Student: What is the starting design, and how does it sit on its target?

The target is small ribosomal subunit protein eS24 from Candidatus Thermoplasmatota: MGLSMELVDRRENKLLRRLELRLKVFHPGMPTPSRKDVKALVAANLGVPEDRVIVAYVKTPFGTDYSKAYVKVYESVEDAKKIEPDYVLRRNGLIGGE

The binder is an 82-residue minibinder: MSIEEKRKYARLLGPTLLEQLKKDRKMYREEEEEEGEEEEEEEEEEERYFKVYNEIMEEIDKMDPEEFKEMFEEEIEEIEQL

A model of the two together, with the target as the first chain:
């Protein structure tokens, strides 16, 4: 288990039926974690199904061993599918290919 | 709360919802510029966000006034302080 996270900011958005999270993800000695890695980490930390978690972006500032991530946790998978663009859903594995 | 009062407050939440959807739009555009990938045209993107806005406002319109008050208590208090 090489990844850990620190919750920087948490905001409840009742209009969009989601939590909006800003995170630091620490990965010393490792490359930037994938969206899938961050999605699993957040789901495990919050005790929610991965399908409710949308990773919006993961950015590693130059010269650091941590990444900044913006993550949305919807009240339901159906809410995520209504609100998020298809290409975002596809990157997060909620819809897509084969 | 009366149904008329609920409808009044729900309409005042509309601009807030639009602003939040605009922020989502801007965030994703900034990320796409960095990666150089273009997945949606502006017209299709705008239509999708407008559809989302309408669906959410319709759901709010259907809420029972007591359910609405309980769910958006903080937002209502902010409006009343203006």
């Amino acid at each position: 288990m090489g990844l850990s996270m620190e919750l920087v900011d948490r905001r409840e958005n009742k209009l969009l039926r989601r939590l909006e999270l800003r995170l630091k993800v620490f990965h010393p000695g490792m490359p930037t974690p994938s969206r899938k890695d961050v999605k699993a980490l957040v789901a495990a930390n919050l005790g929610v199904p991965e399908d409710r978690v949308i990773v919006a972006y993961v950015k590693t500032p130059f010269g650091t061993d941590y990444s900044k991530a913006y993550v949305k946790v919807y009240e339901s998978v159906e809410d995520a599918k209504k609100i998020e663009p298809d290409y975002v859903l596809r990157r997060n594995g909620l819809i897509g290919g084969e | 709360m009366s149904i008329e009062e609920k409808r009044k407050y729900a309409r005042l939440l509309g601009p807030t919802l639009l602003e939040q959807l605009k922020k989502d739009r801007k965030m994703y555009r900034e990320e796409e510029e960095e990666e150089g990938e273009e997945e949606e045209e502006e017209e299709e993107e705008e239509e999708r966000y407008f559809k989302v806005y309408n669906e959410i406002m319709e759901e709010i319109d259907k809420m029972d006034p007591e359910e609405f008050k309980e769910m958006f208590e903080e937002e209502i208090e902010e409006i009343e302080q203006l």

Tutor: Its first helix runs from the target's L15 and L16 loop across a strand surface bearing A56, Y57 and K72. An acidic binder loop reaches target Y87 and R91, the second helix lies against target I83 and P85, and the third meets target K14 and L15. All structures and effects on binding here are computer predictions, not laboratory measurements.

Student: The first step makes Q20L, D24G, E32A and I56L in the binder. Q20 hydrogen-bonds to target N13, D24 forms salt bridges with target R18 and K72, E32 hydrogen-bonds to target Y87, and I56 grazes target L15 to R17 and I83. What happens?

Tutor: Predicted binding is far weaker, and the model cannot place the binder reliably. Stripping polar groups from the interface may be responsible, but no single substitution can be blamed.

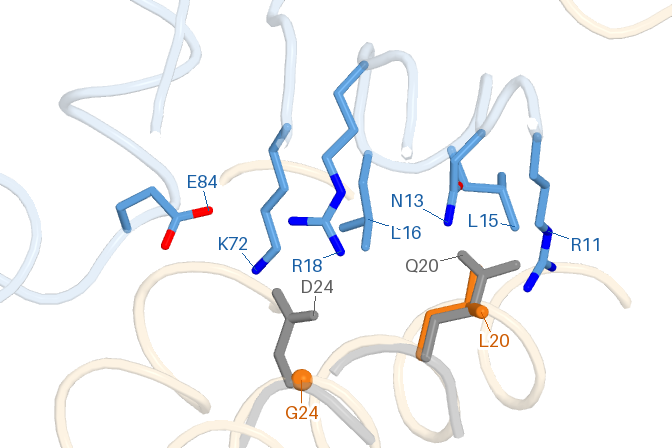
Q20L and D24G near target N13, R18 and K72, with old side chains in gray, new ones in orange and target residues in blue. Dashes in these pictures mark polar contacts in a single prediction; the description keeps to bonds found in a majority of the models.

Student: What about L17F, E39S and V52L? L17 rests on target L15 and L16, E39 on target Y87, and V52 on target I83.

Tutor: This design is predicted to bind worse. F17 keeps the same partners, S39 hardly reaches Y87, and L52 adds target K82. Binder T16 loses target L15, and binder E59 loses its salt bridge to K82, so the bulkier residues may disturb the surrounding fit.

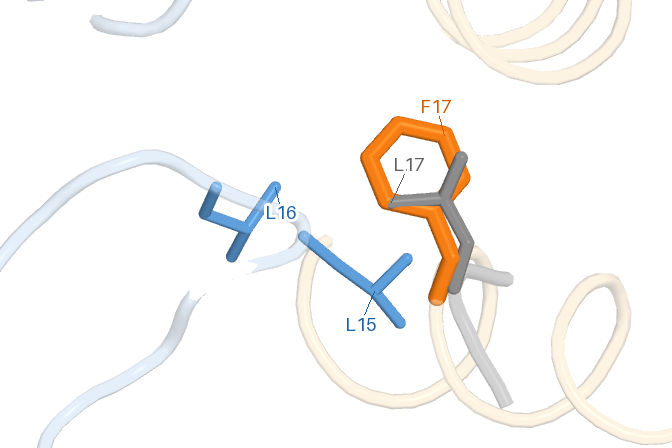
L17F beside target L15 and L16.

Student: And M27D alone? The methionine lies against target A56, Y57 and Y70.

Tutor: Predicted binding is about the same. D27 only brushes Y70, and binder E31 loses its salt bridge to target K59. Those contacts appear dispensable here, though the starting design remains the best design so far.

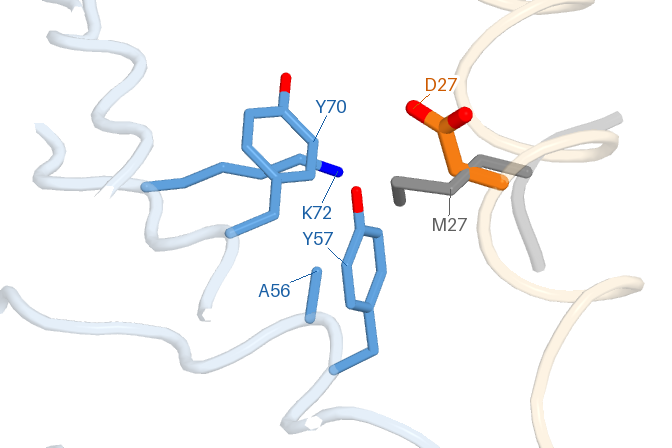
M27D with target A56, Y57 and Y70.

Student: Next come E31D, R48A, I60T and F72K. E31 touches target Y57 and pairs with target K59, while R48 meets target P85 and the backbone of target I83. I60 skims target L15, and F72 covers target K14 and L15.

Tutor: The binder is much less likely to bind, by the model, and has no trustworthy placement. Alanine cannot reach as arginine does, and a lysine at 72 could repel target K14. Either is plausible, but neither is isolated.

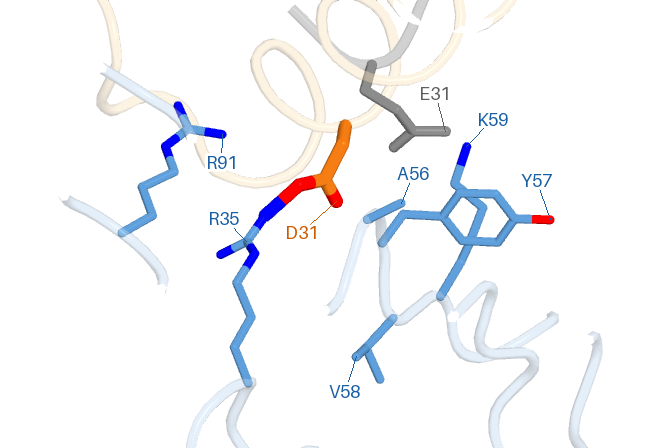
E31D near target Y57 and K59.

Student: What does M71R do? M71 hydrogen-bonds to target K14 through its own backbone.

Tutor: It is predicted to bind more tightly, and becomes the best design so far. R71 hydrogen-bonds to the backbone of K14 and forms a salt bridge with target E75, while binder L21 settles against target L16. The long, charged side chain probably gains more from its partners than it pays for approaching the positive target R17.

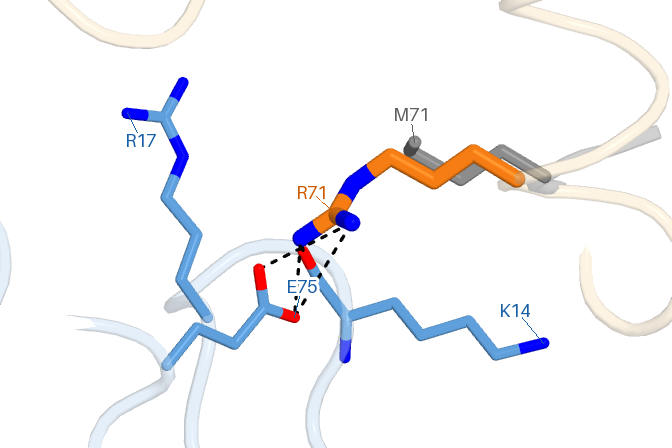
M71R among target K14, R17 and E75.

Student: With R71 in place, what of E31G, V52M and E75D? E31 meets target Y57 and K59, V52 meets target I83, and the binder's own E75 grazes target K14.

Tutor: Predicted binding is much weaker. G31 and D75 make no lasting contact, M52 spreads onto target K82, and binder Y28 comes off target P85. Glycine may loosen the first helix, or methionine may crowd the interface, as leucine may have done there.

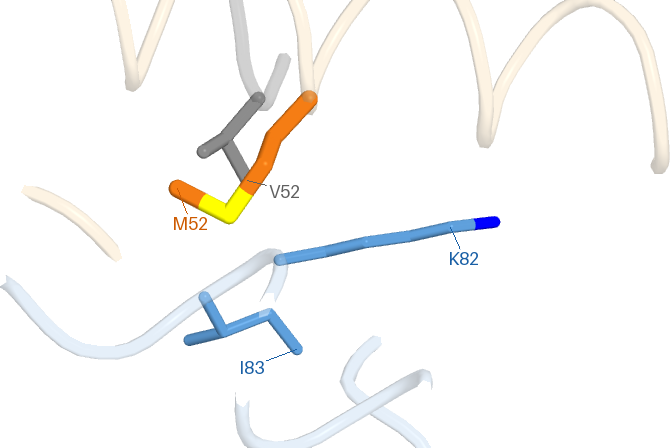
V52M beside target K82 and I83.

Student: Now take M27L, I56Q and R71M. M27 sits on target A56, Y57 and Y70, I56 lightly touches target L15 to R17 and I83, and R71 holds target K14 and E75.

Tutor: That combination is predicted to bind far worse. L27 loses A56, Q56 hydrogen-bonds to the backbone of L15, and M71 gives up E75. Undoing the arginine probably explains part of it, and a polar glutamine may suit its largely hydrophobic surroundings poorly.

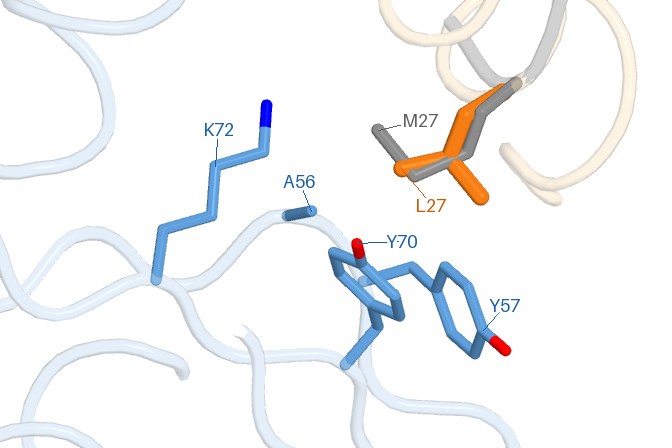
M27L with target A56, Y57 and Y70.

Student: How about E31V, E40N and I56P? E31 contacts target Y57 and K59, E40 just reaches target P85, and I56 has the same light contacts.

Tutor: By the model, it is far less likely to bind. V31 keeps only Y57, and N40 and P56 have no stable partner. Proline lacks the backbone hydrogen a helix needs, so distortion of the second helix is a reasonable suspect, especially as nearby binder E59 lets go of target K82.

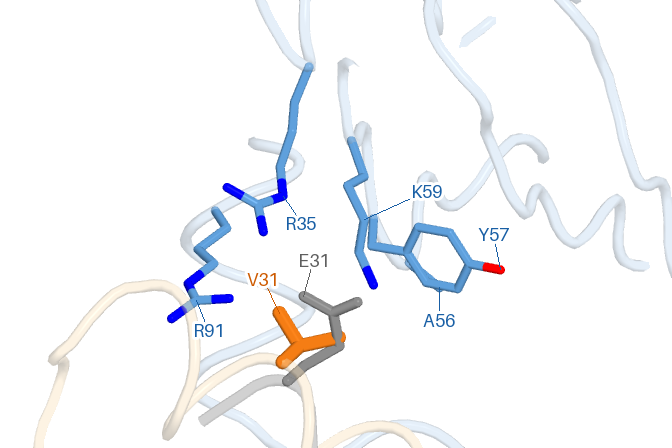
E31V near target Y57 and K59.

Student: And Q20L, D24Y and E32Y? Q20 bonds to target N13, D24 to target R18 and K72, and E32 to target Y87.

Tutor: Predicted binding is far weaker, with no dependable arrangement of the complex. As in the first step, Q20 and D24 are both replaced. That suggests their polar contacts help locate the helix, although position 32 also changes both times.

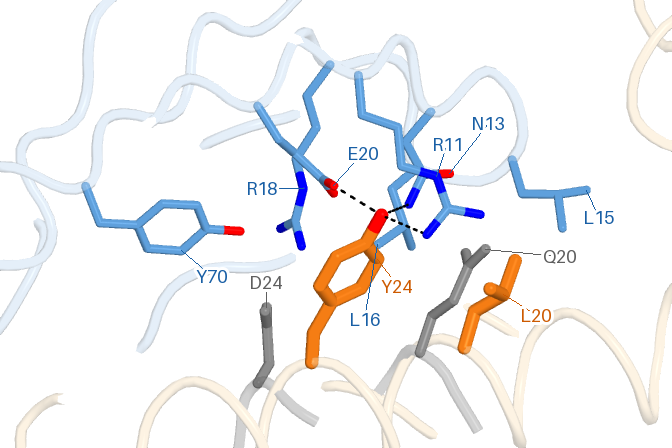
D24Y and Q20L near target N13, R18 and Y70.

Student: What about E38D, in the binder's loop? E38 has no regular contact with the target.

Tutor: The prediction is essentially unchanged. D38 finds no partner either. Some neighbouring contacts fade, including binder E37's salt bridge to target R91, so they seem to contribute little. The M71R design stays the best design so far.

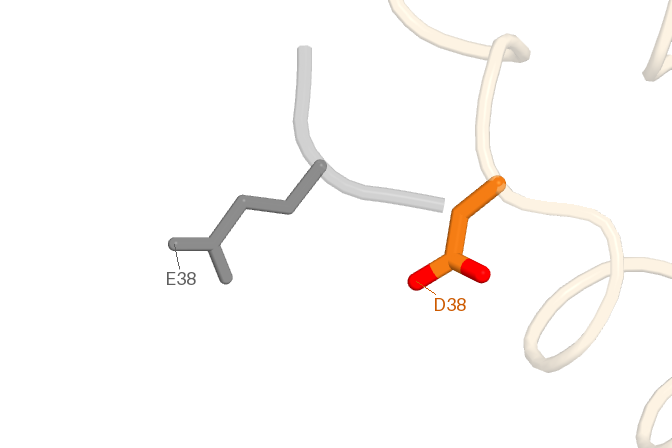
E38D, with the old binder overlaid on the new pose and no target residue near enough to draw.

Student: Suppose E38D comes with R25M and E59D. Neither R25 nor E38 has a steady target partner, and E59 forms salt bridges with target R17 and K82.

Tutor: This version is predicted to bind better, and all three substitutions carry forward. M25 and D38 stay clear of the target, and D59 keeps the same salt bridges, so the contacts do not explain the gain. Since E38D alone is neutral, R25M or E59D seems the likelier source.

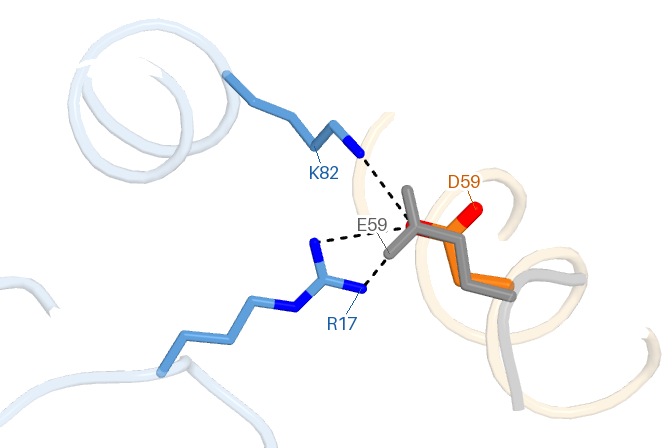
E59D with target R17 and K82.

Student: From there, what do E55G, D59E and F72M do? E55 brushes target K82, D59 pairs with target R17 and K82, and F72 lies on target K14 and L15.

Tutor: The result is predicted to bind more weakly. G55 loses its contact, E59 retains the salt bridges, and M72 touches only L15. Binder R71 also loses its hydrogen bonds to K14. The aromatic ring may help hold that loop, though the helical glycine or the longer acid could also matter.

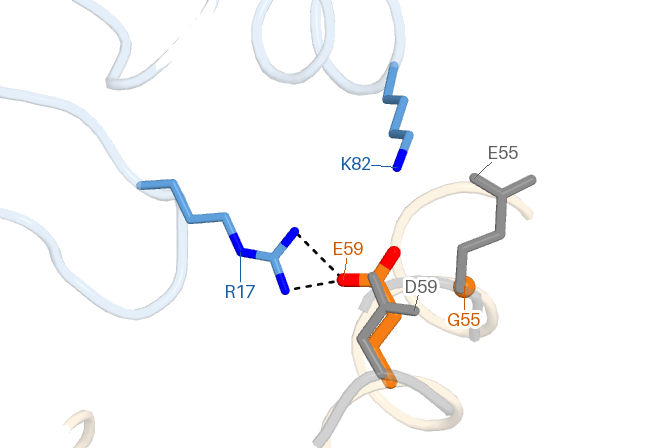
D59E and E55G near target R17 and K82.

Student: Next are E32Y, E39M, E41N and R48F. In the best design so far, E32 only skims target Y87 and R91, and E39 and E41 have no steady partners. R48 hydrogen-bonds to the target backbone from K82 to E84 and rests on target E84 and P85.

Tutor: Predicted binding is stronger, making this the best design so far. Y32 lies against target A56, Y87 and R91, and hydrogen-bonds to target R35 and the backbone of A56. M39 rests on Y87, F48 covers target I83, E84 and P85, and N41 stays free. Binder D38 also pairs with target R90.

Burying this partly hydrophobic surface probably helps, though the credit belongs to the group. E32Y also accompanied Q20L and D24Y, so that earlier loss now points more toward those two.

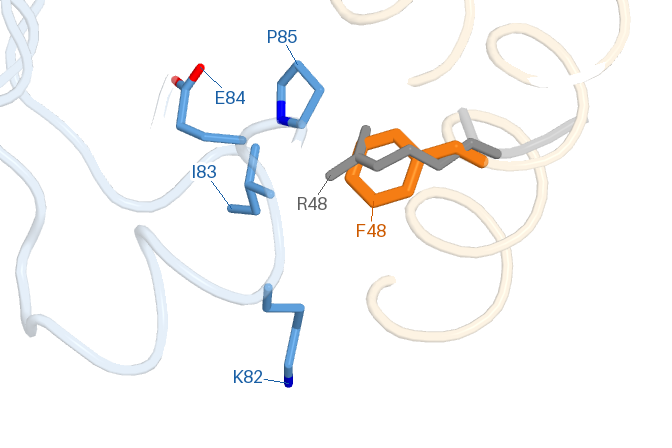
R48F against target I83, E84 and P85.

Student: What does E31M do by itself? E31 still touches target Y57 and forms a salt bridge with target K59.

Tutor: The design is about as likely to bind, by the model, so E31 stays. M31 lies along both Y57 and K59. Its packing may replace the salt bridge, or the bridge may matter little. Losing that charge is therefore unlikely to explain the earlier large drops on its own.

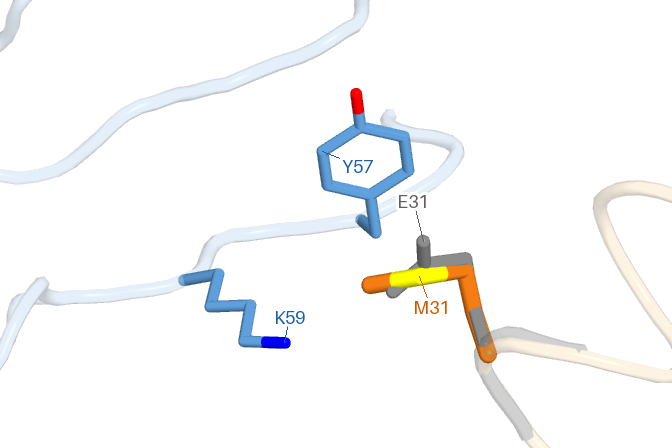
E31M beside target Y57 and K59.

Student: And R71Q? R71 packs against target K14, hydrogen-bonds with it, and pairs with target E75.

Tutor: It is predicted to bind worse. Q71 keeps only the bond from its own backbone to K14. Neither glutamine nor methionine makes the salt bridge with E75, which supports the idea that arginine's charge and reach matter here.

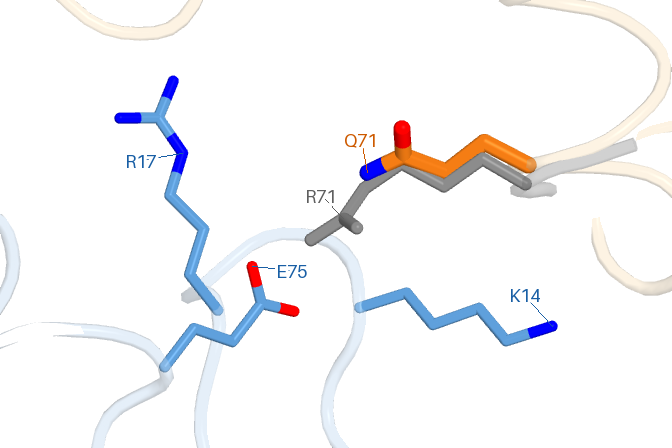
R71Q among target K14, R17 and E75.

Student: What about E37S? E37 now has no consistent target contact.

Tutor: Predicted binding hardly moves, and the substitution is not kept. S37 touches target Y87 while binder Y28 and E45 stop packing on it, perhaps an even exchange.

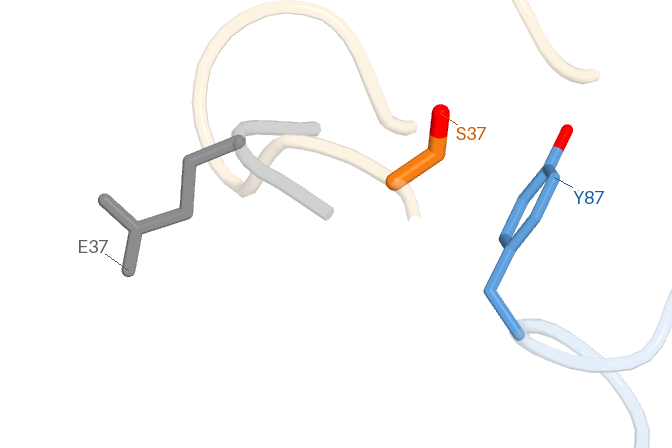
E37S near target Y87, with the old binder overlaid on the new pose.

Student: Which design comes out best overall?

Tutor: The one carrying R25M, E32Y, E38D, E39M, E41N, R48F, E59D and M71R. It is predicted to bind far more tightly than the start, and its modelled interface is confident.

Its sequence is: MSIEEKRKYARLLGPTLLEQLKKDMKMYREEYEEEGEDMENEEEEEEFYFKVYNEIMEDIDKMDPEEFKERFEEEIEEIEQL

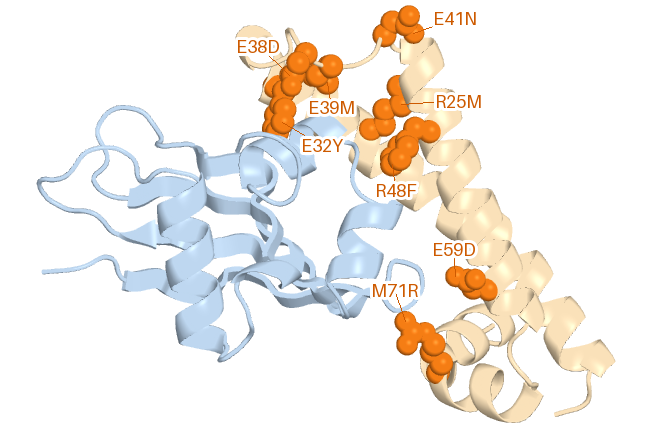
The whole final complex, with the target in pale blue, the binder in pale orange and side chains that differ from the start as orange spheres.

Student: So what does this target want from a binder?

Tutor: The predictions favor hydrophobic cover with well-placed polar partners. Binder L13, L17, L21 and F72 surround target L15 and L16. Aromatic Y28, Y32 and F48, with M39 and V52, cover the surface formed by target A56, I83, P85 and Y87.

Among charged residues, the clearest evidence is for arginine at binder position 71, reaching target K14 and E75. Evidence from grouped substitutions also favors keeping Q20 for target N13, D24 for target R18 and K72, and aspartate at 59 for target R17 and K82. Binder positions 27, 31, 37 and 38 each tolerate the single substitution tried.

The predictions argue against replacing Q20 and D24 together, or giving up R71. More tentatively, they disfavor glycine or proline within the helices, larger residues at binder position 52, and loss of the ring at 72.